# Designing an antibody Fv against a plasmid stabilization protein

The target is a plasmid stabilization protein from the Telluria group, possibly a single domain of it.

Target sequence: MRYKVRLADTARADIAELVAYVRQSFGEQAAHTTFKQLQAKFKLLHANPDLGAPLPQLQMLMVTQYRSYVIAPHTRFIYEIEENEKTIFMHLVYGARQDFESVCFSRLARAK

Starting Fv: VH: QVQLQESGPGLVAPSQSLSITCTVSGFSLRDNGVNWVRQPPGKGLEWLGMIYLNGLIYYNSALKSRLSISKDNSKSQVFLKMNSLHTDDTARYYCARLRDEDSVYWGQGTTLTVSS VL: DIVLTQSPASLSASVGETVTITCRASGNIDDFLAWYQQKQGKSPQLLVYYADDLKDGVPSRFSGSGSGTQYSLKINSLQPDDFGSYYCQHQDILGITFGGGTKLEIK

In silico complex, binder last:
């Protein structure tokens, strides 16, 4: 059974920023390639919602519903699975140049 | 009760500039992006551009040199400006919240006629 | 930029018939393809997203299919309310493109 993948608007904006950075730094072809690679990673989650692993930093705080899915070197999707609706909710995209714990806590705490 | 409503000048002379305002309700521009789409009479839909919740803007590449999108989050308004108007710019102009899946909302559109 | 080529541009059919509209992309769009219906004087309405997922409330006689660069919308057992224009749409993070449209008219 295939899960639907929904992105929070903050996750959409994170991806747009990443692609804009690649375009500005490496040109339009590199940005297009980056975006296609991200799309391919989304497609894998449709059939395999458990590909991401639990977040150890949040598990230590007894927060166990979130998963991390590596989509490129130093880039991760943070998501949760809603089993009743067969839906994956993408909350944010974390990059290597960000403080992982700070971004995780501020955005996930706001999402509740 | 998500709602978007376009407001524009209706009639504009060639070579002048257009400004259209999209006023939104039922959602926040701090949390949602907005797209602009136009439709010439009897013709198909043409995407013009979008502004993301974080202010990042993407334009239709063919029209980019004449377009400007901006917003005011506190007024719940998104703005489309188009310079150097031609008669070919005559169309109905829509703003829309377009997401993947079933979260799609369109305004009613406003007609722009470019005529001398 | 992705270009969507939609065919046919117009189509005449009778109530009860089955019709198929096609959409070809200039490059692989990985099922990020939607179908919209637009009735005269109205804003577009979403029918199908992600190539084959039916929007809640859309009758099951509508179905989407395809992959890669070739996609189709099929309407079984046409009803009077199904006449109007249909558009395919590709959406990615960088922007949106629409097909040229198909006008479905009563024969």

HC and LC mark the binder's heavy and light chains, and residues without a prefix belong to the target. Numbering runs sequentially along each chain and follows no antibody scheme.

The site is mostly helical. It combines charged residues (D9, R12 and, on a strand, R6) with a nonpolar surface (A13, I15, A16, V19 and F35). All structures and binding outcomes here are computational predictions, not measurements. Each trial starts from the best design so far, the incumbent, and is compared with it.

## Trial 1: LC F32K, Y50R and L94I

LC F32 has no stable target contact, LC Y50 grazes H46, and LC L94 rests against V19. What comes of changing all three?

Predicted binding is essentially unchanged, and the starting design stays. LC R50 lies against R6, close to the like charges of R6 and K4, so repulsion may offset the new packing. LC K32 finds no partner, and LC I94 only brushes V19.

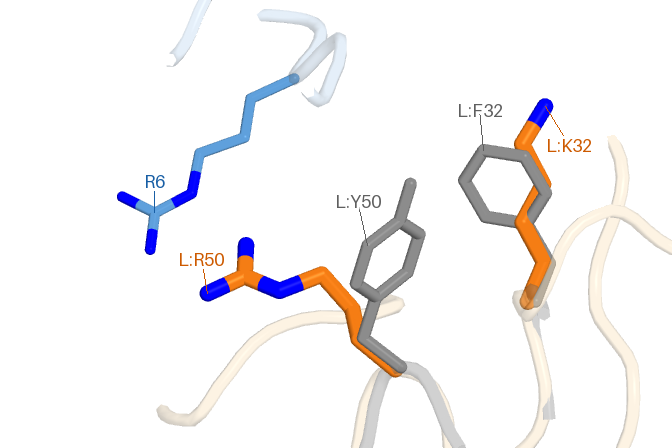
LC Y50R and F32K with R6, the old binder laid onto the new pose, with old side chains gray, new ones orange and target residues blue. These views use one predicted model apiece and draw its polar contacts as dashes; the description keeps to bonds found in a majority of the models.

## Trial 2: HC L53I, LC Y49L and LC L94P

HC L53 in CDR-H2 sits against D9, T10 and A13, LC L94 meets V19, and framework LC Y49 has no lasting contact. How do other nonpolar residues fare?

The set is computed to be unfavorable and is dropped. No reliable pose emerges. Isoleucine's earlier branch may fit the helix poorly, or proline may distort CDR-L3.

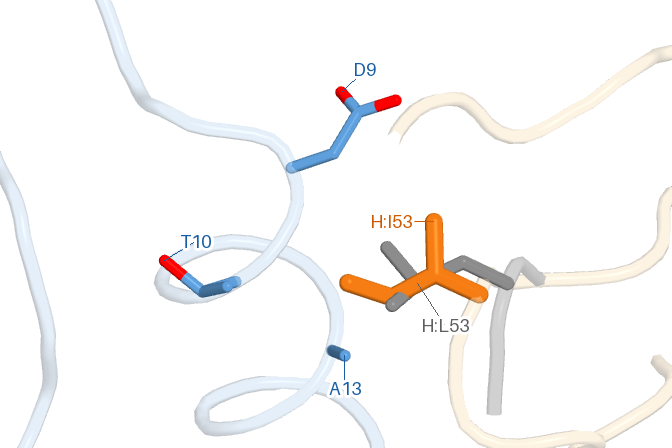
HC L53I with D9, T10 and A13.

## Trial 3: HC N32F, HC L53N and LC Y50R

HC N32 skims D9, HC L53 covers D9, T10 and A13, and LC Y50 grazes H46. What if they become aromatic, polar and basic, respectively?

Predicted binding is reduced, so the incumbent stands. The variant cannot be placed with confidence. Lost leucine packing is one possible cause among the three changes.

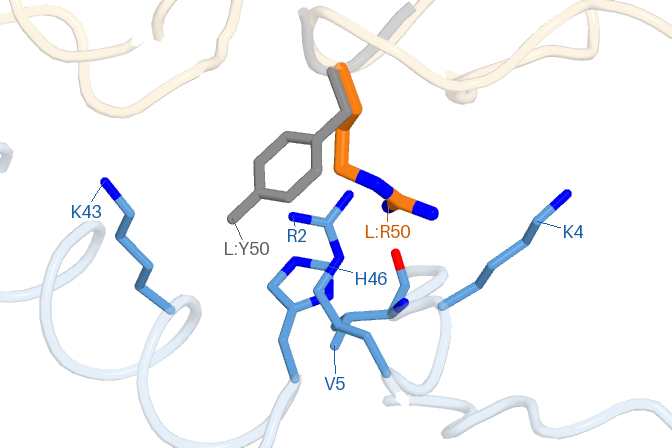
LC Y50R, laid onto the earlier pose, with R2, K4, V5, K43 and H46.

## Trial 4: HC D31Y and LC D92T

HC D31 lightly touches D9, while LC D92 in CDR-L3 leans on F35. What follows when both lose their charge?

The pair is predicted to weaken binding and is discarded. With the pose uncertain, contacts offer no explanation.

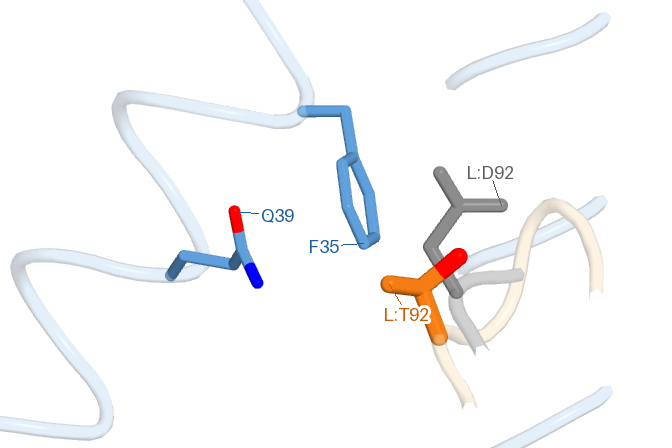
LC D92T with F35 and Q39.

## Trial 5: HC L53F

How does phenylalanine compare with HC L53 against D9, T10 and A13?

This change is computed to be unfavorable, and leucine stays. There is no dependable pose, but a rigid ring may be too bulky for this helix face.

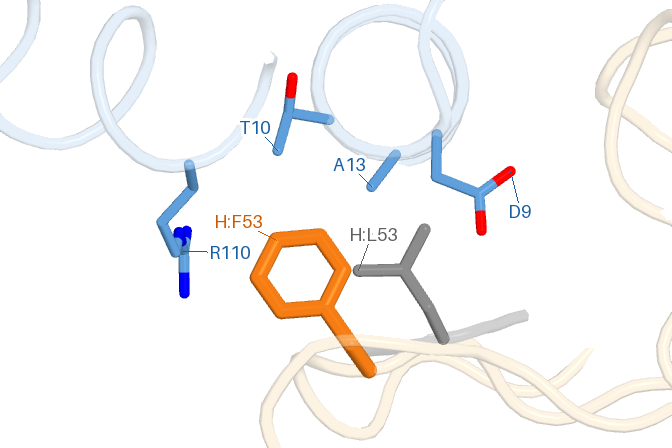
HC L53F with D9, T10, A13 and R110.

## Trial 6: HC E101L, LC N28T and LC L94G

HC E101 in CDR-H3 forms a salt bridge with R6, LC L94 contacts V19, and LC N28 has no regular partner. What does replacing them do?

Predicted binding is reduced, and none is kept. The pose is unresolved. Leucine cannot form the salt bridge and glycine has no side chain to pack, so either loss could contribute.

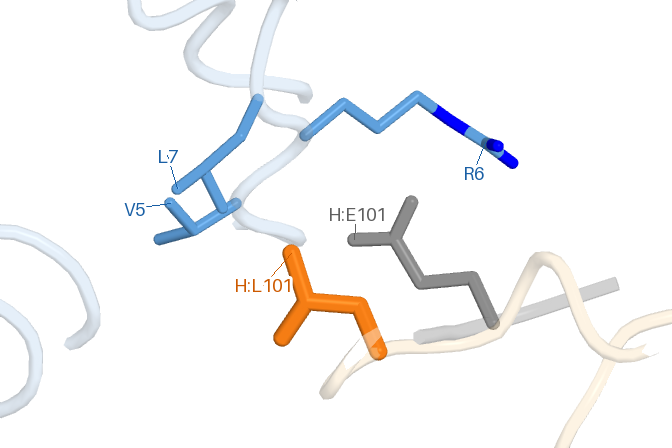
HC E101L with V5, R6 and L7.

## Trial 7: LC Y49W

Framework residue LC Y49 makes no consistent contact with the target. What happens with a larger ring?

Tryptophan is predicted to strengthen binding, giving a new incumbent. LC W49 lies against R6, and HC N54 gains a hydrogen bond to E17. The broad indole ring plausibly suits arginine through a cation–π interaction.

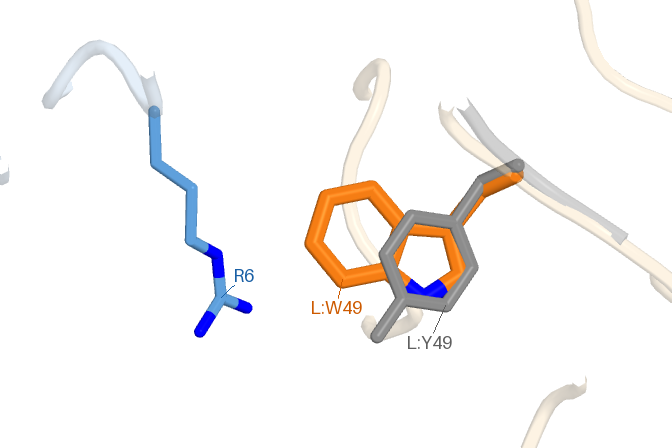
LC Y49W with R6, the old binder laid onto the new pose.

## Trial 8: HC R99G

HC R99 in CDR-H3 lies against D9 and forms a salt bridge with it. What if its side chain is removed?

Predicted binding is about unchanged, and the incumbent keeps arginine. HC G99 makes no stable contact, while HC L56 picks up A20. The bridge may contribute little overall, as is common when charges must shed water to pair.

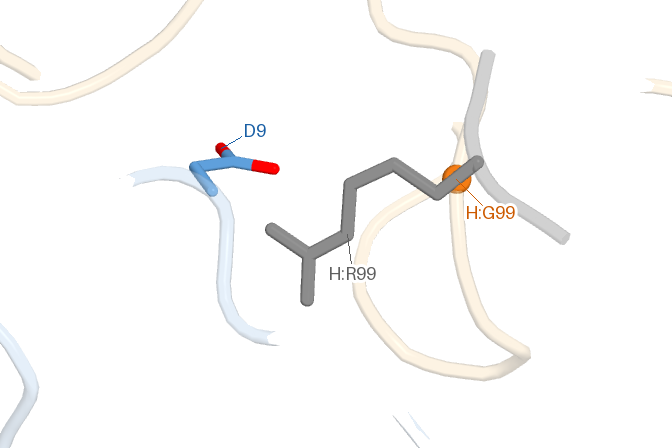
HC R99G with D9.

## Trial 9: HC G33N and L56H

HC G33 in CDR-H1 scarcely reaches D9, and HC L56 in CDR-H2 rests on A16 and E17. How do polar side chains fare here?

The pair is computed to be favorable and is carried forward. HC N33 fits against D9, with hydrogen bonds involving side chains and backbones, while HC H56 keeps the leucine's neighbors. LC F32 gains contact with V5 and F42, and LC Y50 with V5. Hydrogen bonds from HC N54 to E17 and HC Y58 to A16 disappear, as does a salt bridge from HC D102 to R6. The bonding around D9 may explain the gain, but neither change is tested alone.

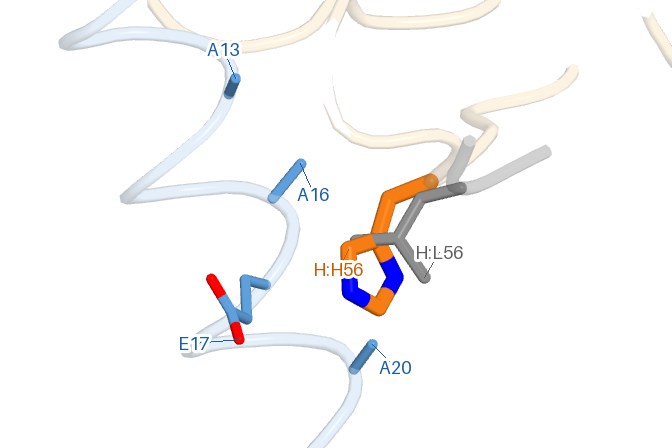
HC L56H with A13, A16, E17 and A20.

## Trial 10: HC D31Y, HC R99W and LC Y50E

HC D31 now forms a salt bridge with R110, as HC R99 does with D9. LC Y50 lies along K4 and V5, hydrogen bonding to H46 and the backbone of Y3 and V5. What does exchanging all three bring?

Predicted binding is sharply reduced, and the incumbent holds. No trustworthy pose results. Giving up the salt bridges and the tyrosine's hold on the strand together may be too costly.

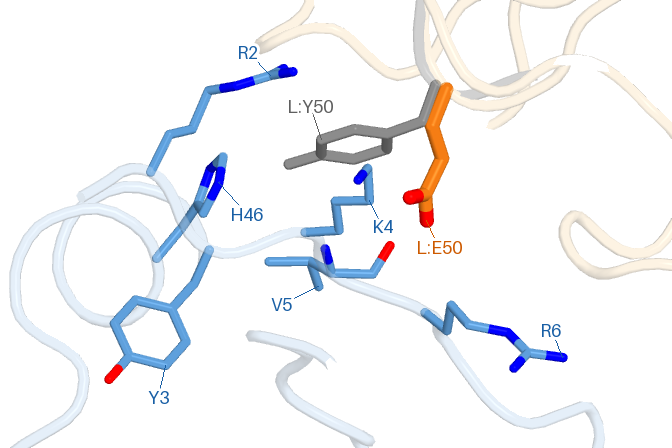
LC Y50E, laid onto the earlier pose, with Y3, K4, V5 and H46.

## Trial 11: HC N54E and D100Y

HC N54 touches A13 and hydrogen bonds to its backbone, while HC D100 sits against R6. What if CDR-H2 gains an acid and CDR-H3 loses one?

The combination is computed to be strongly unfavorable and is dropped. The pose is uncertain, but glutamate might be repelled by E17, and tyrosine removes a negative charge beside R6.

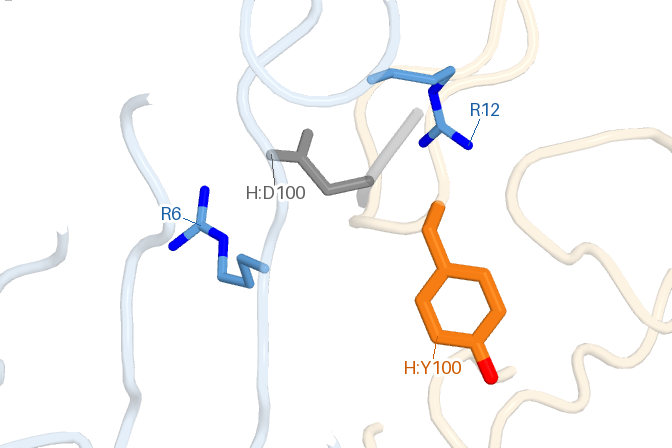
HC D100Y with R6 and R12.

## Trial 12: LC F32N

LC F32 in CDR-L1 now contacts V5 and F42. How does a small amide compare?

Predicted binding is improved, and LC N32 enters the incumbent despite making no steady contact itself. LC D30 now meets H46 and LC D92 hydrogen bonds to Q39, while HC N33 loses a hydrogen bond to D9 and LC Y50 its bond to H46. Less bulk may let neighboring loops settle, though the contacts give no clear reason.

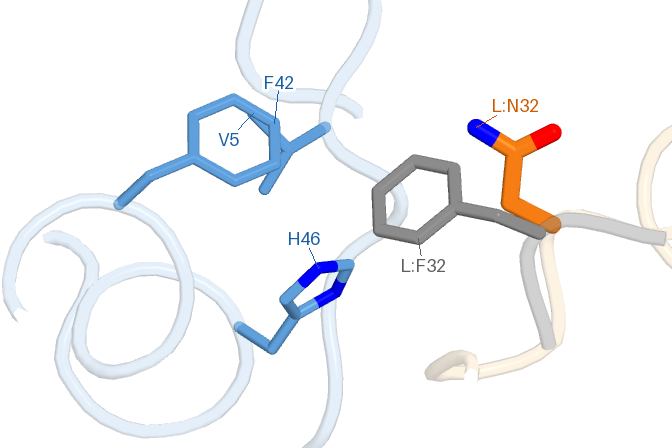
LC F32N with V5, F42 and H46.

## Trial 13: HC N32I

HC N32 in CDR-H1 only brushes D9. What does isoleucine do here?

It is predicted to weaken binding greatly, so asparagine remains. HC I32 also just brushes D9, but contacts from LC N28 to K43, LC D30 to H46 and LC Y50 to V5 are lost. New ones link HC R97 to D9, LC Y50 to H46 and LC D53 to K4. These scattered shifts suggest that asparagine supports the loop shape and thereby the seating of the Fv.

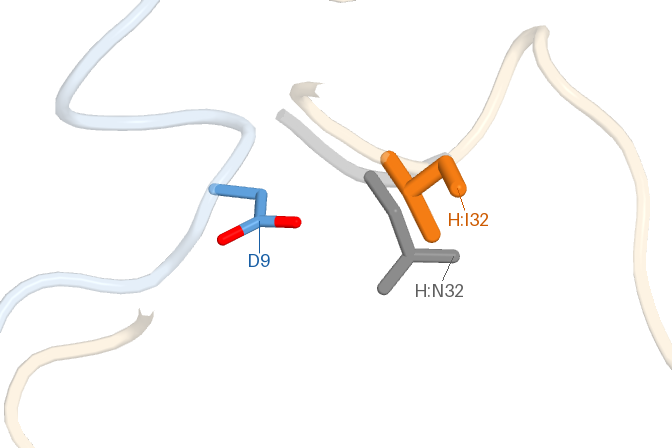
HC N32I with D9.

## Trial 14: LC N28S, D53E and D92E

The backbone of LC N28 hydrogen bonds to K43, LC D53 pairs with K4, and LC D92 hydrogen bonds to R12 and Q39. What is the effect of a serine and two longer acids?

They leave predicted binding roughly unchanged and are not adopted. Both glutamates keep the aspartates' partners, while LC S28 hardly reaches K43. The acidic positions seem to tolerate extra length.

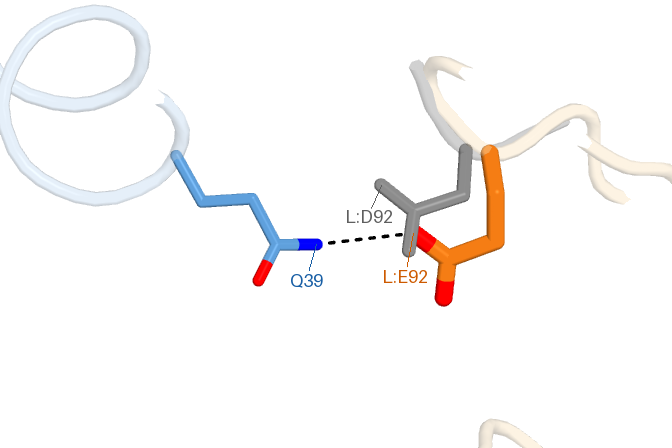
LC D92E with Q39.

## Trial 15: HC E101D

HC E101 lies against R6 in a salt bridge. What if the acid is shortened?

The change is computed to be about neutral, and glutamate stays. HC D101 preserves the bridge, HC D100 also pairs with R6, and LC I93 reaches L38. Charge probably matters more than length here.

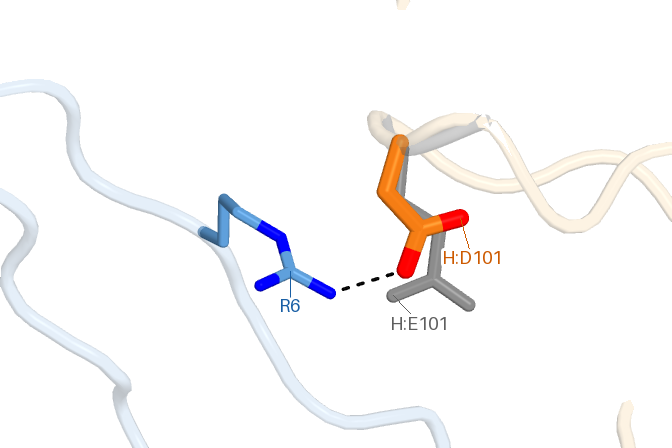
HC E101D with R6.

## Trial 16: HC Y58S, LC L54R and LC Q91L

Neither HC Y58 nor LC L54 has a stable contact in the incumbent, whereas LC Q91 in CDR-L3 lies beside R12. How does this trio of changes fare?

It is predicted to strengthen binding, and all three are kept. Of the new residues, only LC L91 steadily touches the target, still at R12. HC D100 gains a salt bridge to R6 and LC Y50 also meets R6, while LC D92 loses its hydrogen bond to Q39. Leucine may suit the aliphatic stem of R12, but the credit cannot be assigned.

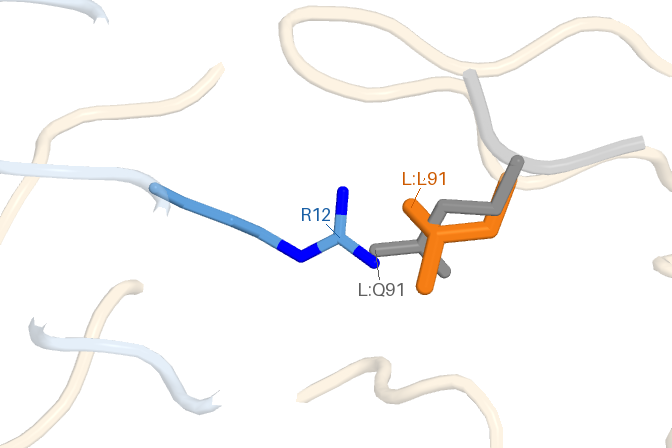
LC Q91L with R12.

## Trial 17: HC N33Q, HC Y52M and LC I93V

HC N33 hydrogen bonds with D9, HC Y52 covers R12, A13 and A16, and LC I93 nestles among L7, I15, F35, Q39 and F42. What comes of reshaping these side chains?

Predicted binding is reduced, leaving the incumbent in place. HC Q33 trades the bond to the D9 backbone for one to R12, HC M52 keeps the same neighbors, and LC V93 falls short of Q39 and F42. HC D100 loses its salt bridge to R12, although LC D92 regains Q39. Looser packing or disturbed bonding around R12 could be responsible.

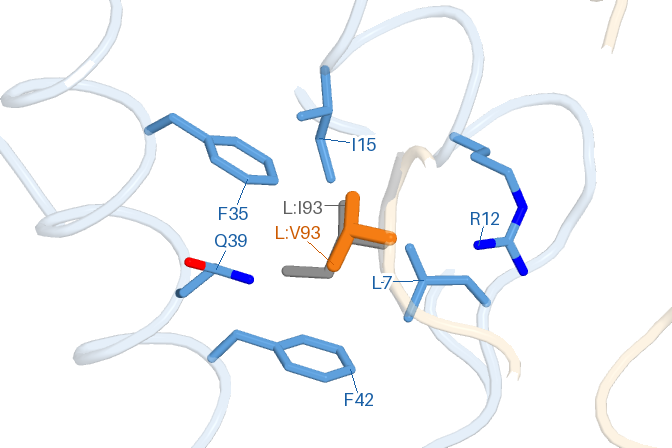
LC I93V with L7, R12, I15, F35, Q39 and F42.

## The final design and what the target wants

The best design comes from trial 16, and its predicted binding is greatly improved over the start, with a confidently modelled interface. It carries HC G33N, L56H and Y58S with LC F32N, Y49W, L54R and Q91L.

Final Fv: VH: QVQLQESGPGLVAPSQSLSITCTVSGFSLRDNNVNWVRQPPGKGLEWLGMIYLNGHISYNSALKSRLSISKDNSKSQVFLKMNSLHTDDTARYYCARLRDEDSVYWGQGTTLTVSS VL: DIVLTQSPASLSASVGETVTITCRASGNIDDNLAWYQQKQGKSPQLLVWYADDRKDGVPSRFSGSGSGTQYSLKINSLQPDDFGSYYCQHLDILGITFGGGTKLEIK

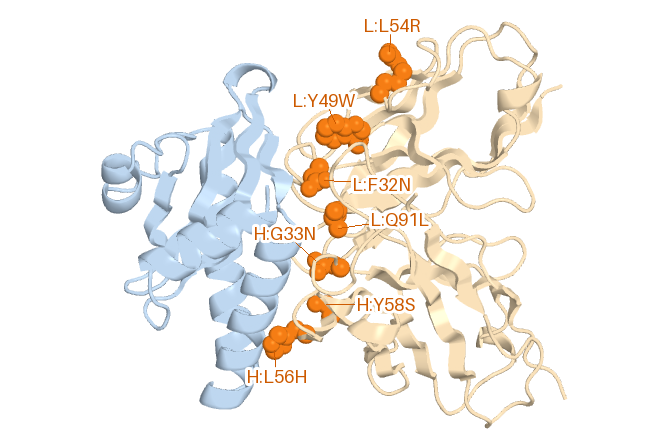
The final complex, with the target pale blue, the binder pale orange and side chains that differ from the start as orange spheres.

The predictions favor acids and aromatics facing the target's basic residues. HC D100 pairs with R6 and R12, either acid at HC 101 with R6, LC D53 with K4, and LC D30 with R2 and K43. Tryptophan is favored at LC 49, beside LC Y50, which lines the strand.

Along the helices, the favored design places hydrogen-bonding asparagines at HC 33 and HC 54, with HC Y52, L53 and H56 covering the face from D9 to E17. Aliphatic LC I93 and L94 fill the patch around I15 and F35, and LC L91 flanks R12. The salt bridge from HC R99 appears dispensable.

Asparagine is preferred at position 32 of both chains, despite little direct contact. The predictions argue most directly against isoleucine at HC 32 and phenylalanine at HC 53 or LC 32. More tentatively, since these changes come in groups, they discourage removing the CDR-H3 acids at HC 100 and HC 101 or trimming the nonpolar side chains of CDR-L3.